Q: What is the target, and where is the site?

A: It is a PemK/MazF family toxin from a type II toxin-antitoxin system of a Euryarchaeota archaeon. The site spans strands, loops and a helix near the C-terminus. All structures and binding effects here are predictions, not measurements.

Q: These are the sequences of the toxin and a 94-residue minibinder.

Target: MPLRPGSLITIPFPFTDLTAVKRRPALILIVQGEDLVVCGVTSKVSRRRDAVPLDHRGMAEGRLPAQSEVRPLKLFTIHRALIHTRVGRVSDNTFRRVVALLISSLRRGQGSGRSN

Starting binder: SSEYLSEEDKELFSKAAEFDLDVFKRYYEKYKDKINKKESEEYIRLQFRHAQKFYELFKSAGSDITLEDYLKIQFEDEEDDPLFSKIFKEVLNS

Predicted structure:
Amino acid sequence: MPLRPGSLITIPFPFTDLTAVKRRPALILIVQGEDLVVCGVTSKVSRRRDAVPLDHRGMAEGRLPAQSEVRPLKLFTIHRALIHTRVGRVSDNTFRRVVALLISSLRRGQGSGRSN
Amino acid sequence: SSEYLSEEDKELFSKAAEFDLDVFKRYYEKYKDKINKKESEEYIRLQFRHAQKFYELFKSAGSDITLEDYLKIQFEDEEDDPLFSKIFKEVLNS
């Protein structure tokens, strides 16, 4: 299955605990050769303004084990060889919301009510 | 690349993807099973430098986000780790 923007993957990305390999869900935003720009996905639902809800209705392919949130500002660059599992793909509507939140955050503080 | 991102925004994120991942990949492959405290600190500091490059991307795009707020977002899942908390404070005070 090809890797593309909107693919939901797991990575063994142990930024928090190098004494054990932990697997973290992530959403692909950009594919650039062998490198991926991804954002975090978590089951610790917080209702933060910088999060996009993700449940089974937000999946176009694959199965989501628990209600989750996409964290568009929790950005990483990762080599595609580090992908552990390919979980599936989010719906176009969910991906659009993620991108919109990311873009609005890039331009936060620029004039109230302006479209960016 | 994403069909919902403008070409300007894709170019901006492409610059972020130019991070030197070879150091990170070699470090991960060498120590993925177990790592001592000194090497753990080195790896965590690499993660903070990586996150700071994304923060710089946001600032260059015109965001008013602060470094502190961005790092809180980036490392919120690690707030209970004493080593992360120590380095987080050091980065903010430097």

What happens when the binder carries Phe13Met in helix 1 and Ile44Val in helix 3?

A: The modelled interface deteriorates. Phe13 lies against target Ile30, Leu75, Leu102 and Leu106, and methionine keeps all but Leu106. Val44 gains a contact with target Thr16. Neither mutation can be blamed separately.

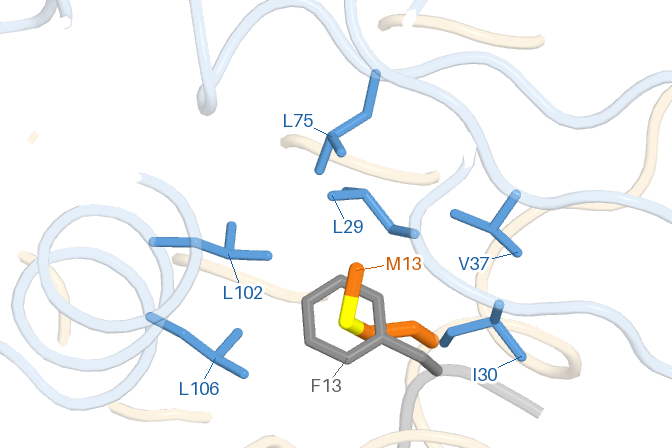
Phe13Met near target Ile30, Leu75, Leu102 and Leu106, with the old side chain gray, the new one orange and target residues blue. These views use one predicted model apiece and draw its polar contacts as dashes; a bond that most other predictions lack is treated as absent in the text.

Q: What about Glu78Tyr, in a binder loop?

A: It is predicted to be deleterious. Glu78 forms a salt bridge with target Arg24, which uncharged tyrosine cannot replace. The mutant's placement is unreliable, so that explanation is tentative.

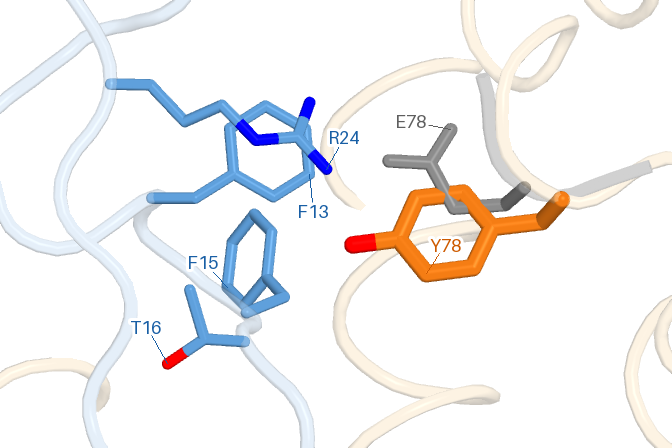
Glu78Tyr with target Phe13, Phe15, Thr16 and Arg24.

Q: And Leu12Ile, in helix 1?

A: Computed binding goes down. Leu12 only grazes target Leu106, and isoleucine has no lasting contact. Binder Leu21 and Phe54 also lose contacts along target Phe76 to Ile78, so the β-branched side chain may shift the helices.

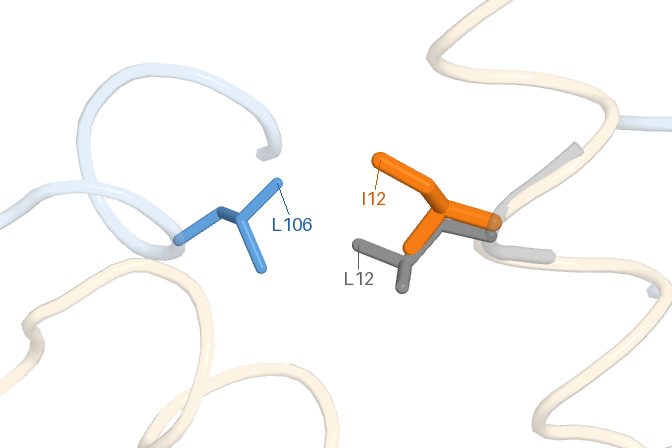
Leu12Ile beside target Leu106.

Q: How does Ala61Gln, in helix 3, fare?

A: This mutant is expected to be a stronger binder and becomes the best design so far. Both residues touch target Leu106, although the backbone hydrogen bond to target Gln110 drops out. Binder Lys10 now reaches target Ile30, while Tyr4 leaves target Val99. These changes do not clearly explain the gain.

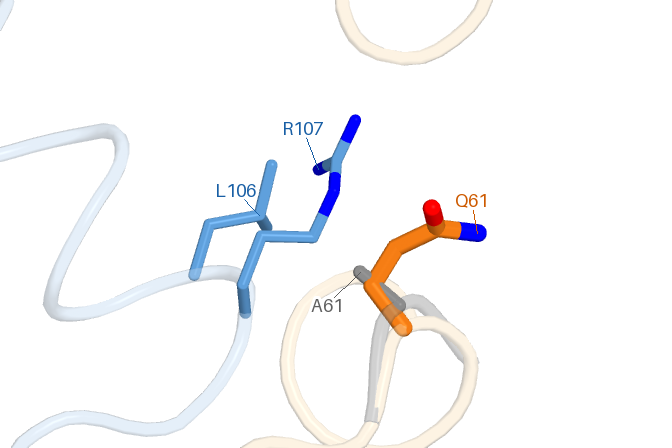
Ala61Gln with target Leu106 and Arg107.

Q: With Gln61 in place, what do Asp9Gly and Phe13Lys do in helix 1?

A: Computed binding falls sharply, and the binder cannot be positioned with confidence. Glycine gives up Asp9's contact with target Ile103 and salt bridge to Arg107, and may loosen the helix. Lysine brings a charge to the hydrophobic patch that Phe13 covers. Either could be responsible.

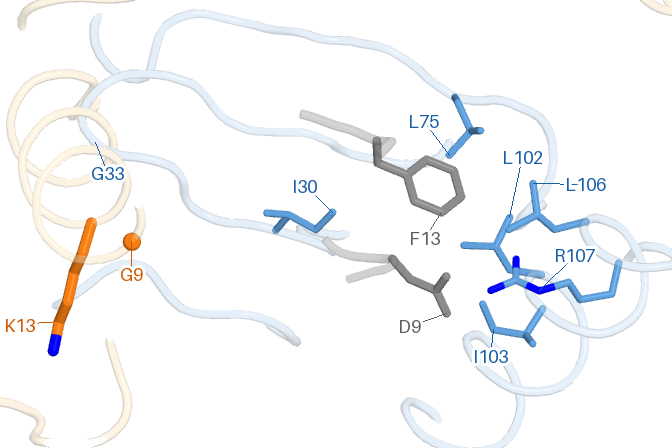
Phe13Lys and Asp9Gly laid onto the earlier design's pose, with target Ile30, Leu75, Leu102, Ile103, Leu106 and Arg107.

Q: What of Asp9Ser together with the loop mutation Glu76Tyr?

A: The prediction is a weaker binder. Ser9 loses the bridge to target Arg107 and only brushes Ile103. Tyr76 rests against target Arg48 and Arg71, where glutamate forms salt bridges. Removing two acids opposite arginines plausibly costs attraction, though their shares are unknown.

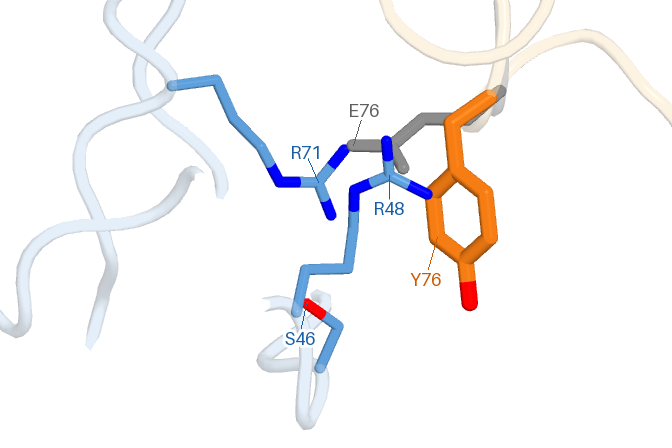
Glu76Tyr with target Ser46, Arg48 and Arg71.

Q: What does Glu29Ser do in helix 2?

A: It is predicted to be neutral and is not kept. Neither side chain makes a steady contact with the target, so this acid has no evident partner to lose.

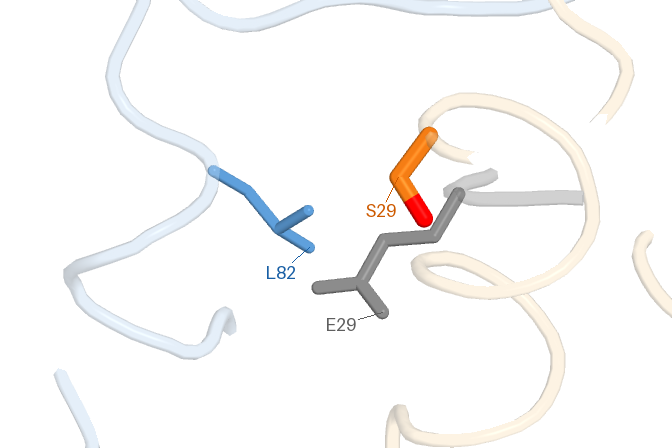
Glu29Ser with target Leu82.

Q: And Lys10Leu, in helix 1?

A: Computed binding stays about level, so Lys10 remains. Both residues touch target Ile30, and lysine's long hydrocarbon stem may already supply what leucine offers.

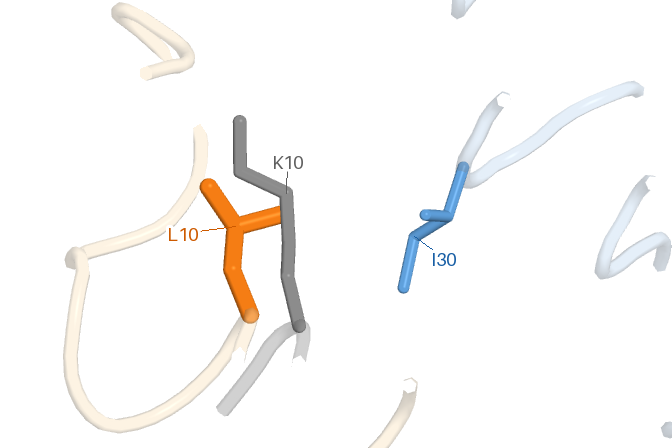
Lys10Leu beside target Ile30.

Q: How does Phe13Leu compare?

A: The modelled interface is about as good, and Phe13 stays. Leucine retains target Ile30 and Leu102 but loses Leu75 and Leu106. An aromatic ring therefore seems optional, and losing Leu106 is unlikely by itself to explain the methionine double mutant.

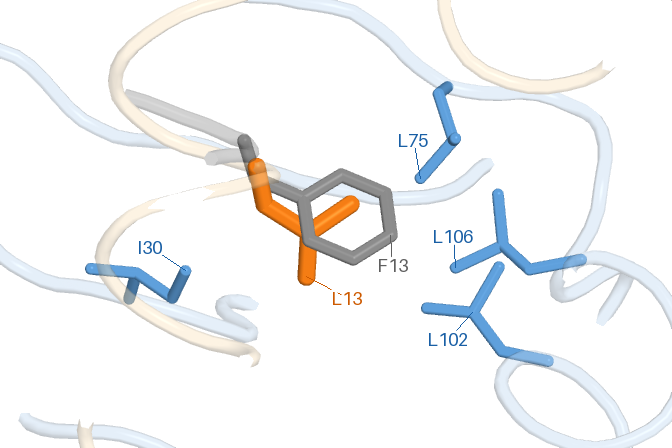
Phe13Leu with target Ile30, Leu75, Leu102 and Leu106.

Q: What about Leu5Gln, in the binder's N-terminal loop?

A: The modelled interface deteriorates greatly. Leu5 nestles among target Ile30, Val99 and Ile103, whereas glutamine leaves them and just skims Arg96. Binder Lys10 and Phe13 each lose a contact too. A polar amide appears ill suited to this greasy patch, which may anchor the neighbouring helix.

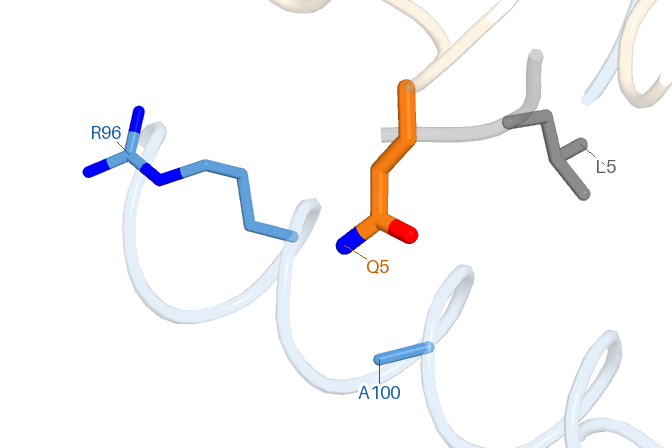
Leu5Gln, with the old binder laid onto the new pose, near target Arg96 and Ala100.

Q: And Lys34Met, in the loop after helix 2?

A: The predicted effect is negligible, and it is not adopted. A glancing contact with target Thr19 becomes one with Leu18, probably too slight for the added hydrophobicity to matter.

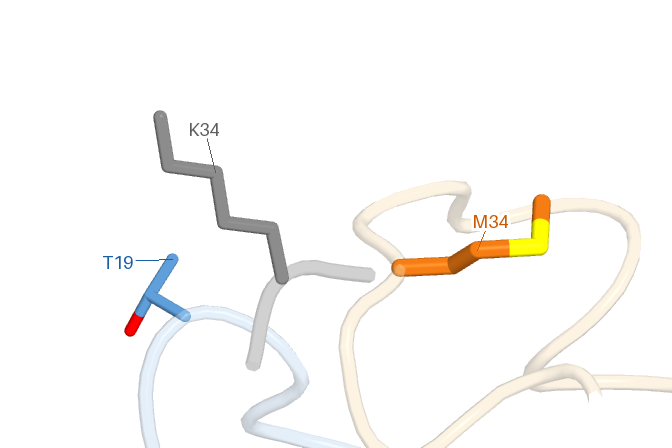
Lys34Met near target Thr19.

Q: What happens with Leu21Ala in helix 2 and Gln74Val in helix 4?

A: Computed binding goes up substantially, making this the best design so far. Leu21 touches target Asp35 and Thr77, while the smaller alanine also reaches Ile78 and His79, suggesting that helix 2 settles closer. Binder Phe24 and Lys25 gain contacts with target Phe13 and Ala81, respectively.

Gln74 touches target Lys74 and hydrogen-bonds to the backbone of Leu75. Valine trades these for a hydrophobic contact with target Phe76. Both mutations carry forward, and the credit cannot be divided.

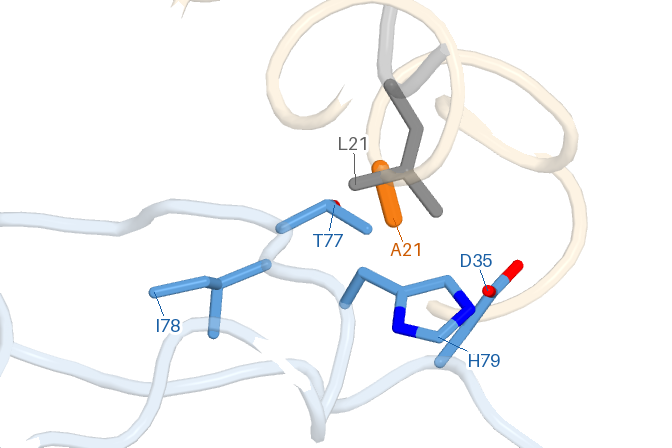
Leu21Ala with target Asp35, Thr77, Ile78 and His79.

Q: On that background, what does Phe75Ile do in helix 4?

A: It is predicted to be strongly deleterious. Neither residue steadily touches the target, yet binder Phe24, Tyr43 and Ile44 lose contacts with target Phe13, Leu18 and Thr16, respectively, while others form. The ring may support the binder's own fold.

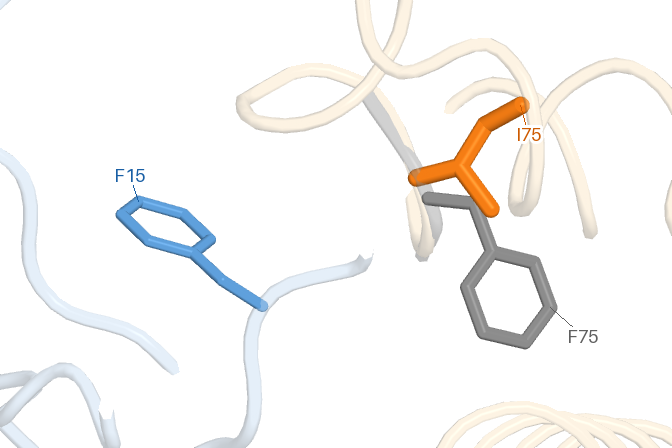
Phe75Ile with target Phe15.

Q: And Phe75Pro?

A: A much weaker binder is expected. Proline also has no steady target contact. The same Phe24 and Tyr43 contacts disappear, as does that of binder Val74 with target Phe76. Proline can disrupt helices, but the isoleucine result suggests that losing the ring matters in itself.

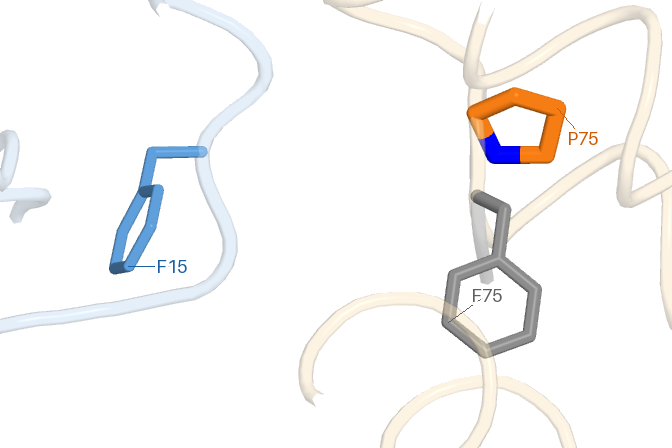
Phe75Pro with target Phe15.

Q: What about Leu5Lys with Asp9Tyr?

A: Computed binding drops steeply. Lys5 lets go of the target. Tyr9 covers the vacated target Ile30, Val99 and Ile103 and hydrogen-bonds to the backbone of Leu29, but loses the salt bridge to Arg107. The result agrees with Leu5Gln, although tyrosine may contribute.

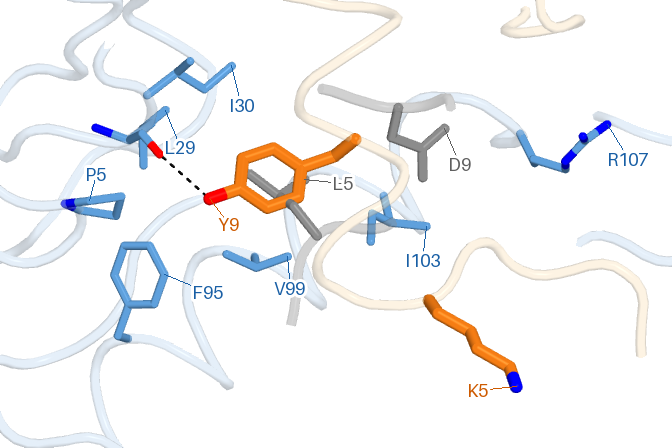
Asp9Tyr and Leu5Lys with target Leu29, Ile30, Val99, Ile103 and Arg107.

Q: How does Ser14Thr, in helix 1, fare?

A: The modelled interface improves, and this becomes the best design so far. Serine makes only marginal contact with target Ile30 and Gln32, while threonine sits against both. Its extra methyl group probably fills a small gap while keeping a hydroxyl.

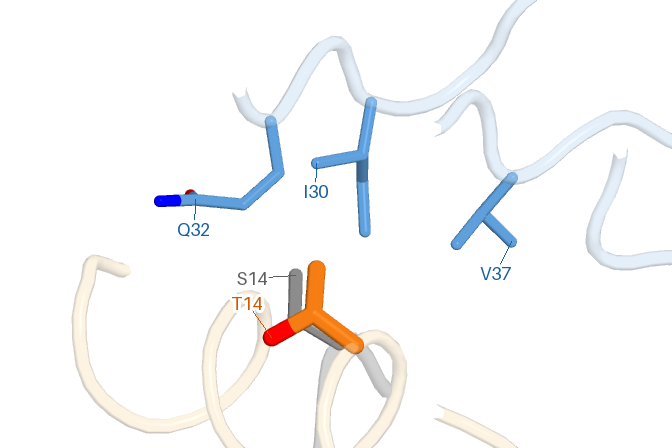
Ser14Thr with target Ile30, Gln32 and Val37.

Q: And Ala17Val, in the loop after helix 1?

A: Computed binding is essentially unchanged, so Ala17 stays. Valine turns a faint contact with target Thr77 into a full one, but binder Ala21 loses that same partner. The two changes may cancel.

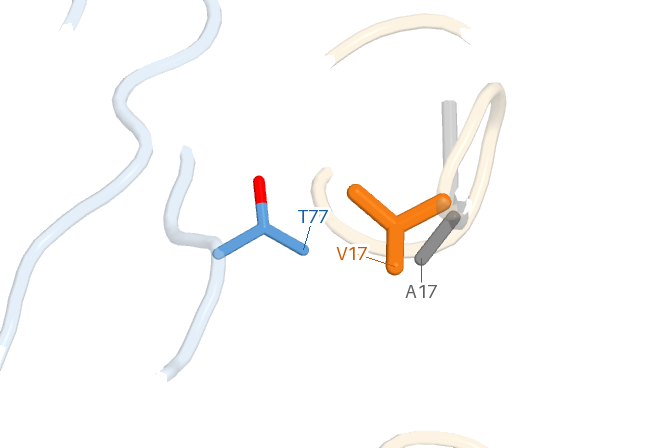
Ala17Val beside target Thr77.

Q: Which design is best overall?

A: The one carrying Ser14Thr, Leu21Ala, Ala61Gln and Gln74Val. It is expected to be a much stronger binder than the start, and its interface is modelled with confidence. In this complex, Gln61 also hydrogen-bonds to target Arg107.

Final binder: SSEYLSEEDKELFTKAAEFDADVFKRYYEKYKDKINKKESEEYIRLQFRHAQKFYELFKSQGSDITLEDYLKIVFEDEEDDPLFSKIFKEVLNS

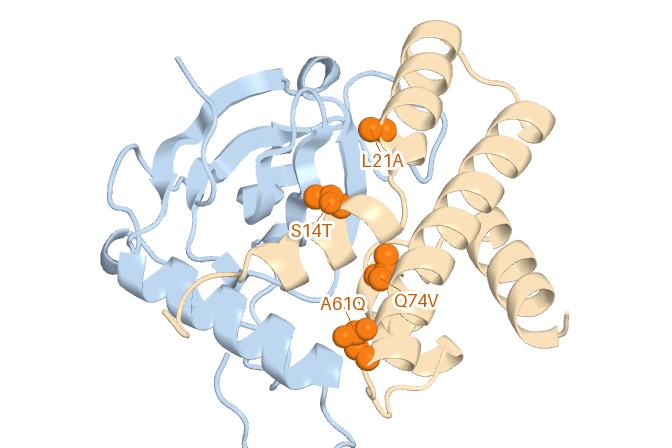
The final complex, with the target pale blue, the binder pale orange and side chains that differ from the start as orange spheres.

Q: What does this target want from a binder?

A: The predictions favor hydrophobic cover for target Ile30, Leu75, Val99, Leu102, Ile103 and Leu106, supplied by binder Leu5 and by phenylalanine or leucine at 13. Binder Phe54 and Phe58 extend that cover, though neither is mutated here.

They also favor acids at binder positions 9, 76 and 78, facing target Arg107, Arg48 and Arg71, and Arg24, respectively. That evidence is less direct, coming from double mutants or uncertain poses.

Close fit appears to matter more than bulk: threonine at binder position 14, and alanine at 21 paired with valine at 74. Glutamine is preferred to alanine at 61, while positions 10, 17, 29 and 34 tolerate the replacements tried.

The predictions argue against polar or charged residues at binder position 5, isoleucine at 12, and stripping away the acids opposite the target's arginines. They also favor keeping binder Phe75, which seems to support the interface without steadily touching the target.